The target is a DNA-binding protein from Streptomyces, and the sequence shown may be just one domain of it.

Target sequence: MDVNAAYLSALKAWLPIGKLEHSTGTDGVDPKRSGVHLITPSPWHHPHLPDPLGDRDQPGPVWVTNATLRLLLRISGPKHGLLDPPVIHESWTSGATENFLDALRKTLTAARETAIAEDDTITFEYIKAMYSKFISTMGESVHNREMVRPDWMHIIHSQAYANLWGKAYKAHQAGLDVIAMMGTDELHVTGDWRQVFPEGRGVAQMKIKHSDAKASGEYTIGTAAR

Its site has a helical face that includes Leu104, Tyr126, Met130 and Phe134, bordered by loops carrying Phe100, Val142, His143 and Met147. An 80-residue minibinder meets it with its first and third helices.

Starting binder: MKEDINYEAQKIFLLLAVELILAKAKNPDIDKEDFFDEFVEKYDAPDDVKEVLYENKDEFLKQIDEMLEEIIETKLKALQ

The two are predicted to dock like this:
């Protein structure tokens, strides 16, 4: 099953628009700052939930975005306690942040809703295609080649992943079996997922992508893309 | 100061790209040159930002044409 327009929901992210500033230890860890952090994450041993970092090449240290770090800090806190907090070594962040893509998110969301209501598959496909090309075009503008912002793409992608991981955790807490997360927009679960998530084509709603008609009750929810 | 102008121009280009592509989806015959000019004048950016936008107009519209061509080739043909 698919999370509808998962990248669209992530366009609400606050992005660093100023120069990234270096700091050591936890000095750059601040809700009002955006950027990247070098951390040594704690091991993940949970039997029923996927790793919040995804597949790990090595135990650390690794660079993560503020979206990923916020997830780790939240789930390591006293309410959830799913792992020990990461060790934070250094950061590159800016206190000059803007959610400037939110206007685009609103425009694309409204266009998507209209396209669905009118059964306008052409416009719907244009909207879907713009997600991946939009971020790439923004980071590699011809007049700004020397100011490429790969951090924006990483922040948006990691925010979409963190949102999906949160949905996996919600499903698990509701008693569903979480089989897998795929990309940033697809969950594989067993059980009655409609009791947990609203079904529909709306942004952040879920829809069935595949169902196993055999008696297992297994469902793939979200969207397929990586 | 020049970096601030480039950031503001980049933001405007992103908005313009989304709006133009959506307009083309509804009406492929839209004149992209006129659309660009109307959008930039409506946005009411400072003069130095507008200068950057107009200096890069042709390259921007070329990138839009390439993106539209790719969408048609790979996404819309798959629907047929």
């Amino acid at each position: 099953m698919d999370v509808n327009a998962a990248y669209l929901s992530a366009l609400k992210a606050w992005l660093p628009i100023g120069k990234l500033e270096h700091s050591t230890g936890t000095d750059g860890v601040d809700p009002k700052r955006s950027g990247v952090h070098l951390i040594t994450p704690s091991p993940w041993h949970h039997p029923h939930l996927p790793d919040p970092l995804g597949d790990r090449d090595q135990p650390g240290p690794v660079w993560v975005t503020n979206a990923t770090l916020r997830l780790l800090l939240r789930i390591s806190g006293p309410k959830h306690g799913l792992l020990d907090p990461p060790v934070i070594h250094e950061s590159w962040t800016s206190g000059a942040t803007e959610n400037f893509l939110d206007a685009l998110r609103k425009t694309l969301t409204a266009a998507r809703e209209t396209a669905i209501a009118e059964d306008d598959t052409i416009t719907f496909e244009y909207i879907k295609a713009m997600y991946s090309k939009f971020i790439s075009t923004m980071g590699e503008s011809v007049h700004n080649r020397e100011m490429v912002r790969p951090d924006w793409m990483h922040i948006i992608h990691s925010q979409a992943y963190a949102n999906l991981w949160g949905k996996a955790y919600k499903a698990h807490q509701a008693g569903l079996d979480v089989i897998a997360m795929m990309g940033t927009d697809e969950l594989h679960v067993t059980g009655d997922w409609r009791q947990v998530f609203p079904e529909g084509r709306g942004v952040a709603q879920m829809k069935i992508k595949h169902s196993d008609a055999k008696a297992s009750g297994e469902y793939t929810i979200g969207t397929a893309a990586r | 100061m020049k970096e601030d102008i480039n950031y503001e121009a980049q933001k405007i280009f992103l908005l313009l790209a989304v709006e133009l592509i959506l307009a083309k989806a509804k009406n492929p015959d839209i004149d992209k040159e006129d659309f660009f000019d109307e959008f930039v004048e409506k946005y009411d950016a400072p003069d130095d930002v507008k200068e950057v936008l107009y200096e890069n107009k042709d390259e921007f519209l070329k990138q839009i044409d390439e993106m539209l061509e790719e969408i048609i080739e790979t996404k819309l043909k798959a629907l047929q």

Every structure and binding effect here is computed, and none is measured. Each step changes the incumbent, the best binder so far, and is compared with it.

## Step 1: Position 10

What happens on changing glutamine 10 to leucine, in the binder's first helix?

Result: The variant comes out ahead in the prediction and becomes the incumbent. Gln10 lay against target Trp152, whereas Leu10 packs on Phe100 and Met147. These greasy neighbours probably suit a hydrocarbon better than a polar amide. Binder Tyr7 also gains a hydrogen bond to the backbone of target Gly18.

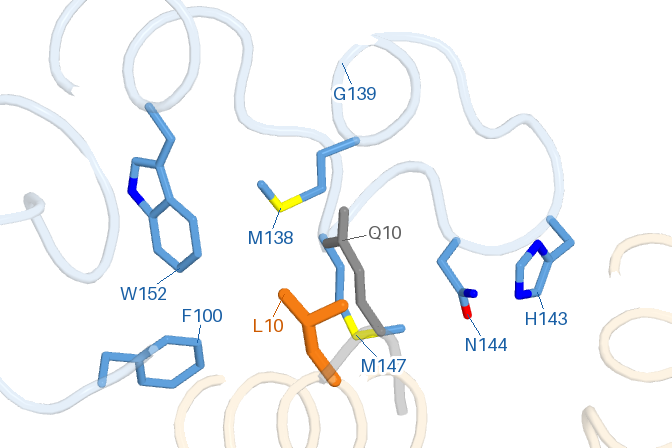
Glutamine 10 to leucine near target Phe100, Met147 and Trp152, with the old side chain gray, the new one orange and target residues blue. Dashes in these pictures mark polar contacts in a single prediction; the text goes by what most predictions agree on, which may be fewer bonds.

## Step 2: Positions 15, 70 and 76

How does the binder fare with leucine 15 to methionine, glutamate 70 to glutamine and leucine 76 to phenylalanine?

Result: It falls behind in the prediction, and the incumbent stays. Met15 adds contact with target Leu104, and Phe76 with Glu125, but position 70 trades its salt bridge to target Lys133 for a hydrogen bond. Losing that charge pairing may outweigh the added packing, though the changes are not separated.

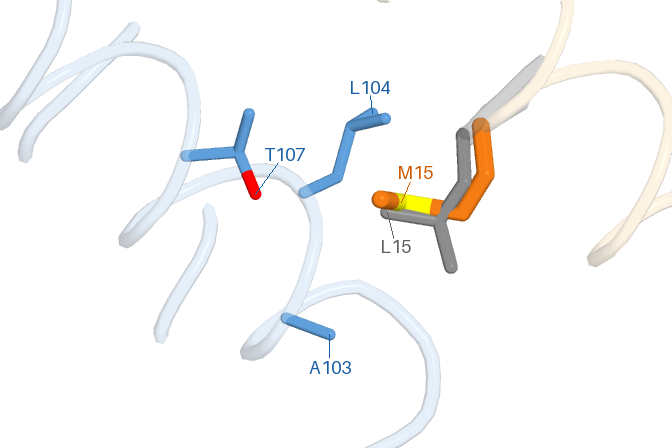
Leucine 15 to methionine beside target Ala103, Leu104 and Thr107.

## Step 3: Position 56

What does asparagine 56 to aspartate do in the third helix?

Result: The prediction puts the two level, so Asn56 stays. The asparagine only grazes target His143, and the similarly shaped aspartate rests against it, apparently to little effect.

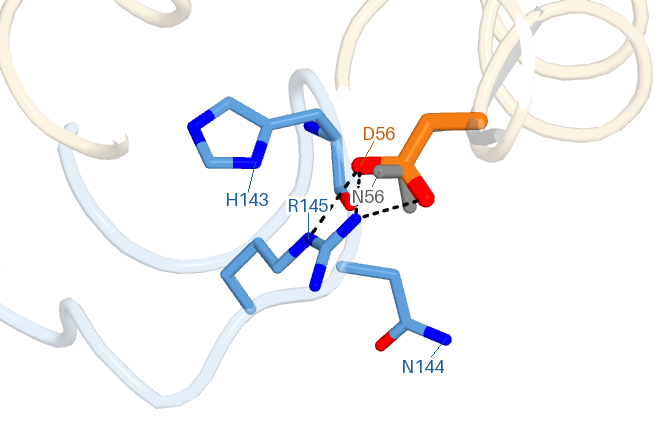
Asparagine 56 to aspartate near target His143, Asn144 and Arg145.

## Step 4: Position 71

What follows from isoleucine 71 to arginine?

Result: This variant comes out far behind in the prediction and is dropped. Ile71 packs on target Tyr126 and Ala129. Arg71 keeps Ala129 and forms a salt bridge and a hydrogen bond with Glu125, but leaves Tyr126. An exposed charge pair competes with water, and probably cannot repay the lost hydrophobic cover on that ring.

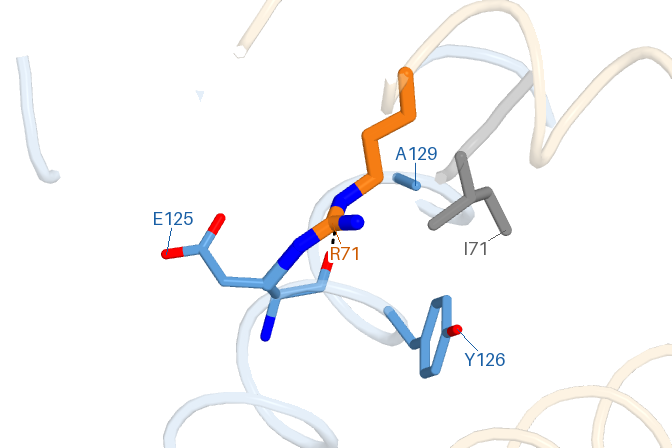
Isoleucine 71 to arginine beside target Glu125, Tyr126 and Ala129.

## Step 5: Positions 14, 18 and 26

What comes of leucine 14 to glutamate, valine 18 to alanine and lysine 26 to glutamate?

Result: The design lands far behind in the prediction, with no reliable placement on the target, and is discarded. In the incumbent, Leu14 touches target Leu104, Val18 sits among Leu104, Leu108, Met130 and Phe134, and Lys26 pairs with Glu118 and Asp120. A charge on a greasy patch, a cavity and repulsion between acids could each contribute.

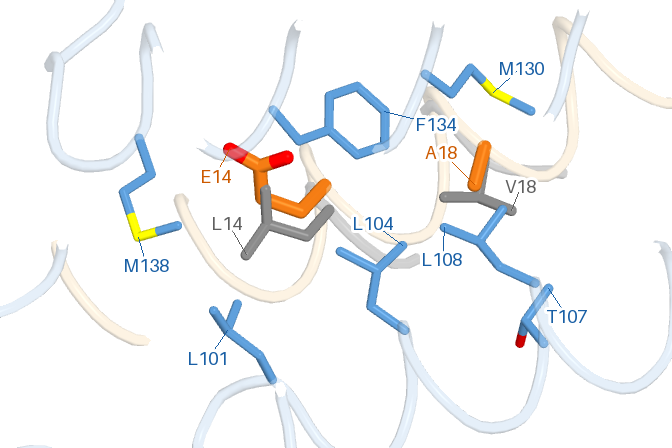
Valine 18 to alanine and leucine 14 to glutamate near target Leu104, Leu108, Met130 and Phe134.

## Step 6: Positions 15, 67 and 76

Where do leucine 15 to glutamine, methionine 67 to phenylalanine and leucine 76 to isoleucine leave the binder?

Result: They put it ahead in the prediction, and all are carried forward. Position 15 exchanges packing on target Ala103 for a hydrogen bond to Thr107. Position 67 moves from target Phe134 onto Ala129, Met130 and Lys133, while position 76 loses steady contact with Ile122 and Tyr126. The new polar partner or the broad ring could explain the gain, but neither is tested alone.

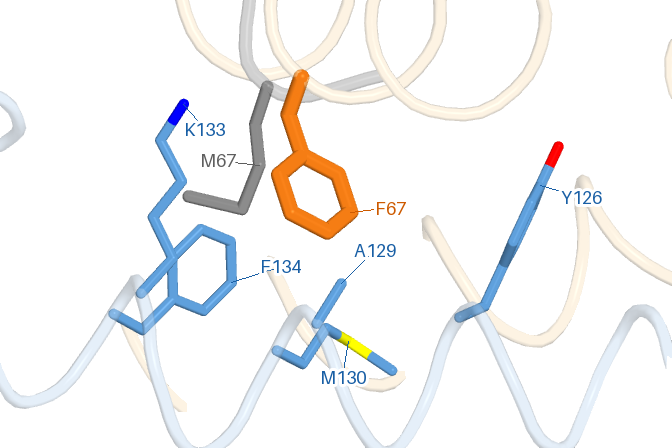
Methionine 67 to phenylalanine near target Ala129, Met130, Lys133 and Phe134.

## Step 7: Positions 2, 21 and 67

What about lysine 2 to arginine, isoleucine 21 to leucine and phenylalanine 67 to methionine?

Result: The variant draws level in the prediction and is not kept. Position 2, in a loop, has no lasting target contact either way. Leu21 keeps target Met130 but loses Tyr126, and Met67 returns to Phe134. These similar replacements seem tolerated together, which casts doubt on Phe67 as the source of the previous gain.

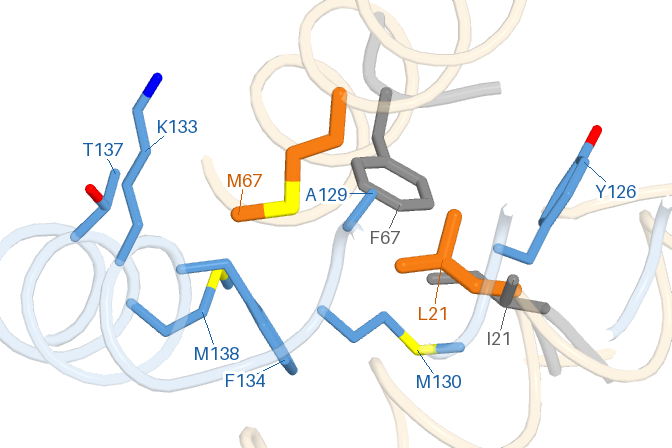
Phenylalanine 67 to methionine and isoleucine 21 to leucine near target Tyr126, Met130 and Phe134.

## Step 8: Position 63

What is the effect of glutamine 63 to glutamate?

Result: Neither design leads in the prediction, and Gln63 remains. The glutamine brushes target Val142, while the glutamate lies against Ser141. The added charge finds no salt bridge, which may be why it matters little.

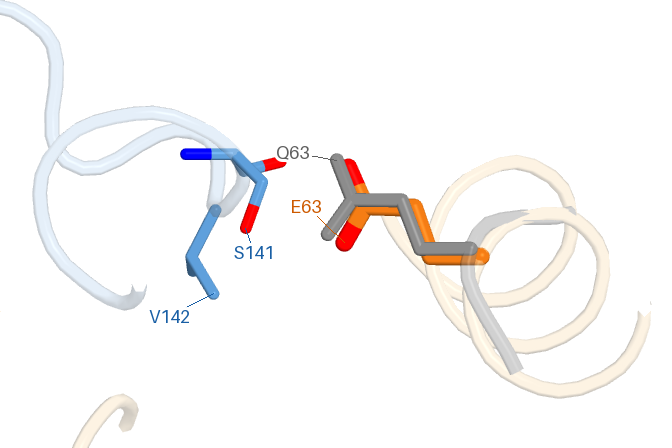
Glutamine 63 to glutamate beside target Ser141 and Val142.

## Step 9: Positions 17, 25 and 75

How do alanine 17 to lysine, alanine 25 to serine and lysine 75 to histidine work out?

Result: In the prediction this design comes out ahead, and it takes over as incumbent. Lys17 keeps the alanine's contact with target Phe134. Ser25 still packs on target Thr123 and Tyr126, and adds a hydrogen bond to Thr123. Where Lys75 had no steady partner, His75 hydrogen-bonds to target Glu125 and touches Ala129.

Elsewhere, binder Asn6 and Ala9 engage the target loop at His143 and Asn144. Adding polar bonds without giving up packing plausibly helps, though the credit belongs to the set.

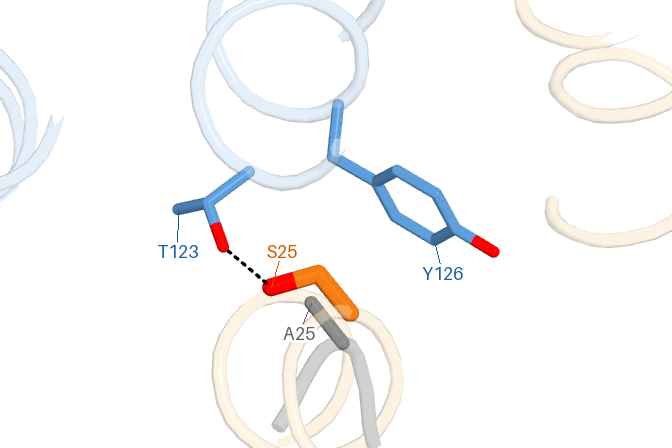
Alanine 25 to serine beside target Thr123 and Tyr126.

## Step 10: Position 68

What does leucine 68 to tyrosine bring?

Result: The variant comes out behind in the prediction, so Leu68 stays. Both side chains pack on target Tyr126, and the tyrosine adds a hydrogen bond to it. However, binder Ser25 loses its packing on target Thr123, and binder Ile76 loses a regained contact with Ile122. The larger ring may disturb the neighbouring fit, despite new contacts farther away.

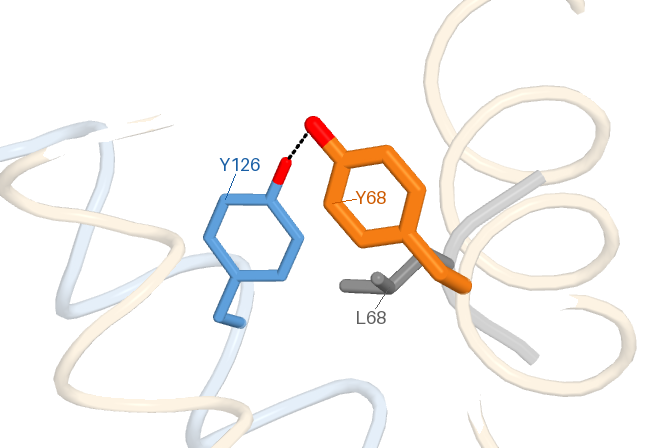
Leucine 68 to tyrosine beside target Tyr126.

## Step 11: Positions 25, 56 and 63

What happens with serine 25 to histidine, asparagine 56 to leucine and glutamine 63 to glutamate?

Result: The prediction places this design far behind, and none of the changes is kept. His25 retains the serine's contacts and adds target Ile122. Leu56 keeps target His143 but loses Val142, and Glu63 hydrogen-bonds to His143. Meanwhile, binder Asn6 and Ala9 let go of that loop. Since Glu63 alone made little difference earlier, suspicion falls on bulk at 25 or lost polarity at 56.

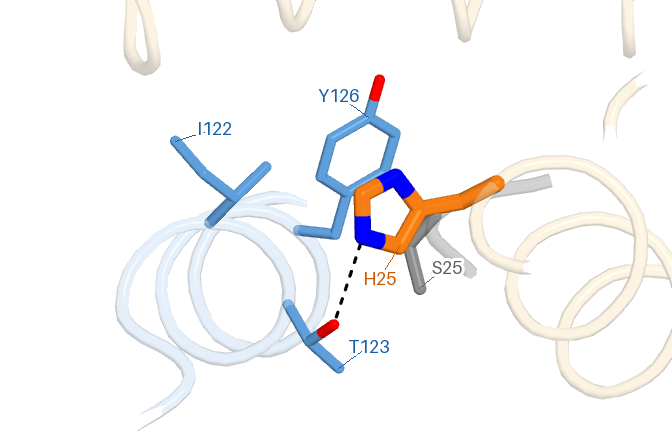
Serine 25 to histidine near target Ile122, Thr123 and Tyr126.

## Step 12: Positions 13, 15 and 72

How does the binder respond to phenylalanine 13 to tryptophan, glutamine 15 to isoleucine and isoleucine 72 to methionine?

Result: It ends up behind in the prediction, leaving the incumbent in place. Position 13 leaves target Val142 and His143 for Glu146. Ile15 cannot make the hydrogen bond to target Thr107 and only skims Ala103, while position 72 loses a faint touch on Tyr126. Binder Asn6 again releases the target loop. Any of these losses could contribute.

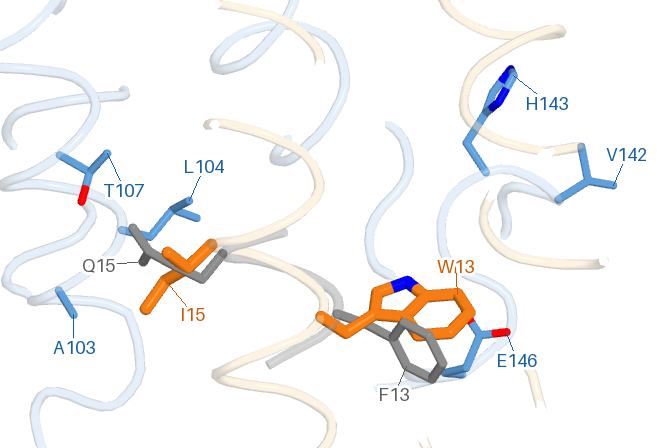
Phenylalanine 13 to tryptophan and glutamine 15 to isoleucine near target Thr107, Val142, His143 and Glu146.

## Step 13: Positions 10, 21 and 56

What is the outcome of leucine 10 to tyrosine, isoleucine 21 to asparagine and asparagine 56 to aspartate?

Result: The combination comes out far behind in the prediction and is set aside. Leu10 by now touches target Phe100, Ser141, Met147 and Trp152, and Tyr10 trades Ser141 and Met147 for Asn144. Asn21 leaves target Tyr126 and puts an amide against Met130. Asp56 hydrogen-bonds to target His143 but loses Val142, and binder Asn6 loses its loop contacts. Asp56 alone was neutral earlier, so polar groups in the greasy spots at 10 and 21 are likelier causes.

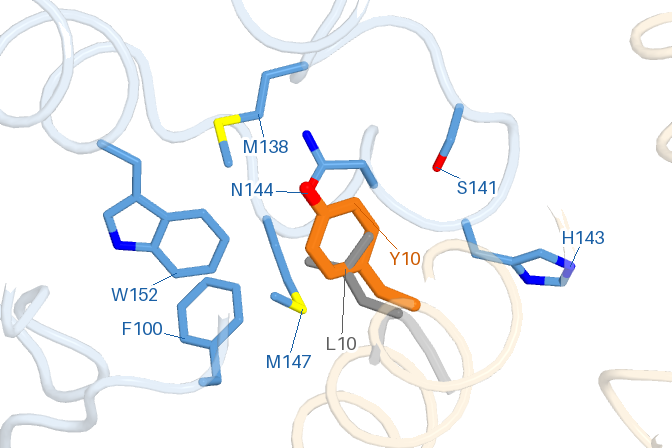
Leucine 10 to tyrosine among target Phe100, Asn144, Met147 and Trp152.

## Step 14: Positions 10, 25 and 67

What results from leucine 10 to asparagine, serine 25 to proline and phenylalanine 67 to methionine?

Result: The variant finishes behind in the prediction and is not adopted. Asn10 keeps only target Ser141, giving up the hydrophobic cluster. Pro25 still packs but lacks the hydrogen bond to target Thr123, and proline can strain a helix. Met67 loses target Ala129, and binder Asn6 leaves His143 and Asn144. As Met67 seemed tolerated before, the other changes probably matter more.

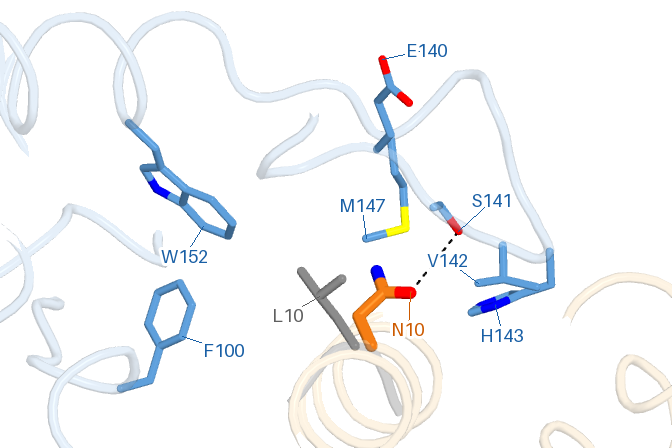
Leucine 10 to asparagine near target Phe100, Ser141, Met147 and Trp152.

## Step 15: Position 75

What does histidine 75 to tyrosine do?

Result: Tyrosine comes out behind in the prediction, and His75 is retained. Both rings touch target Ala129, but only histidine hydrogen-bonds to Glu125. The smaller, more polar ring may better suit this spot beside an acid.

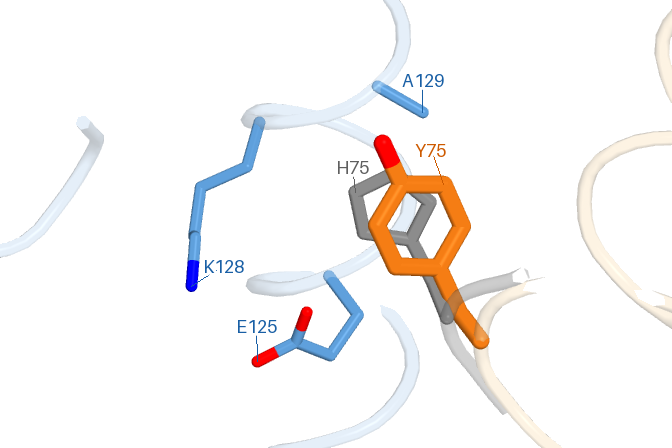
Histidine 75 to tyrosine beside target Glu125, Lys128 and Ala129.

## Step 16: Positions 18, 26 and 79

Where do valine 18 to glutamine, lysine 26 to phenylalanine and leucine 79 to phenylalanine lead?

Result: Far behind in the prediction, this variant has no dependable bound arrangement and is dropped. Gln18 would bring an amide into the valine's hydrophobic pocket, and Phe26 cannot form the lysine's salt bridges. Phe79 enlarges a residue resting on target Glu125. As in step 5, positions 18 and 26 change together, so their shares are unknown.

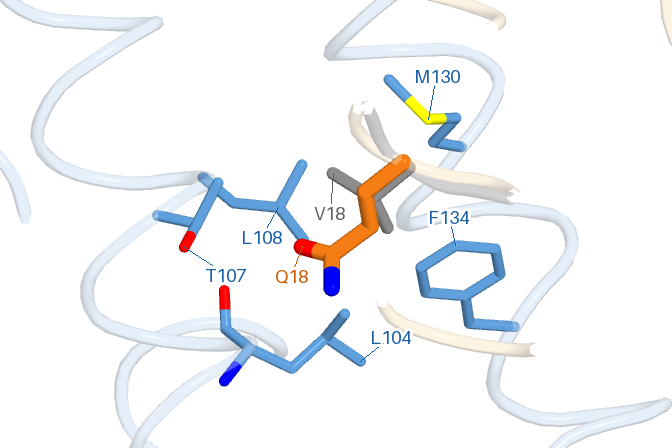
Valine 18 to glutamine, with the variant laid onto the incumbent's pose, near target Leu104, Leu108, Met130 and Phe134.

## Step 17: Position 67

What follows from phenylalanine 67 to valine?

Result: The two come out about even in the prediction, and Phe67 stays. Valine loses the ring's packing on target Ala129, Met130 and Lys133, and binder His75 loses its hydrogen bond to Glu125. The contacts do not explain the tie, which suggests that neither the ring nor that bond is essential.

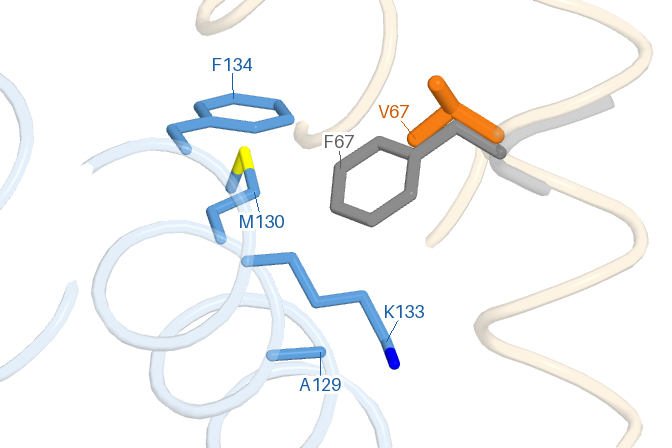
Phenylalanine 67 to valine near target Ala129, Met130, Lys133 and Phe134.

## What this target wants

The best design is the incumbent from step 9, which comes out far ahead of the start in the prediction and has a confidently modelled interface. It carries Leu10, Gln15, Lys17, Ser25, Phe67, His75 and Ile76.

Final binder: MKEDINYEALKIFLQLKVELILAKSKNPDIDKEDFFDEFVEKYDAPDDVKEVLYENKDEFLKQIDEFLEEIIETHIKALQ

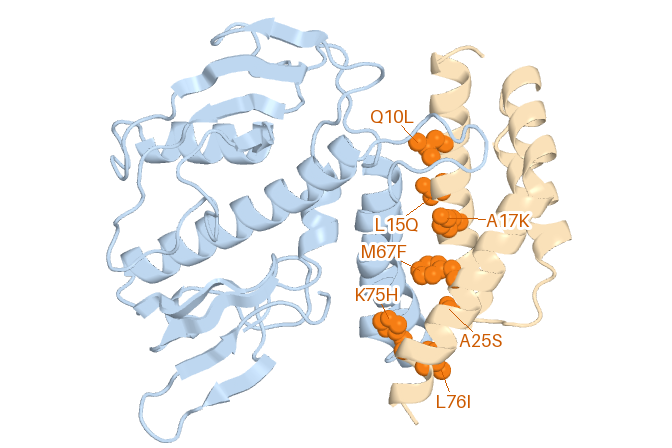
The final complex, with the target pale blue, the binder pale orange and side chains that differ from the start as orange spheres.

The predictions favor a hydrophobic stripe along the binder's first helix. Leu10 fits by target Phe100, Met147 and Trp152, while Leu14, Val18, Ile21 and Leu22 cover the face around Leu104 and Met130. On the third helix, they favor aliphatic Leu68 and Ile71 against target Tyr126. Changes made singly support positions 10, 68 and 71, and also histidine over tyrosine at 75.

Around this core, the favored designs match polar partners: binder Gln15 with target Thr107, a small Ser25 with Thr123, Lys26 with Glu118 and Asp120, and Glu70 with Lys133. They also hold the target's His143 loop through Asn6 and Phe13. This evidence comes from grouped changes and is less certain. Position 67 appears tolerant, as do acidic replacements at 56 and 63.

The predictions argue against polar or charged groups in the hydrophobic stripe, extra bulk at 68, and trading the packing on target Tyr126 for a salt bridge.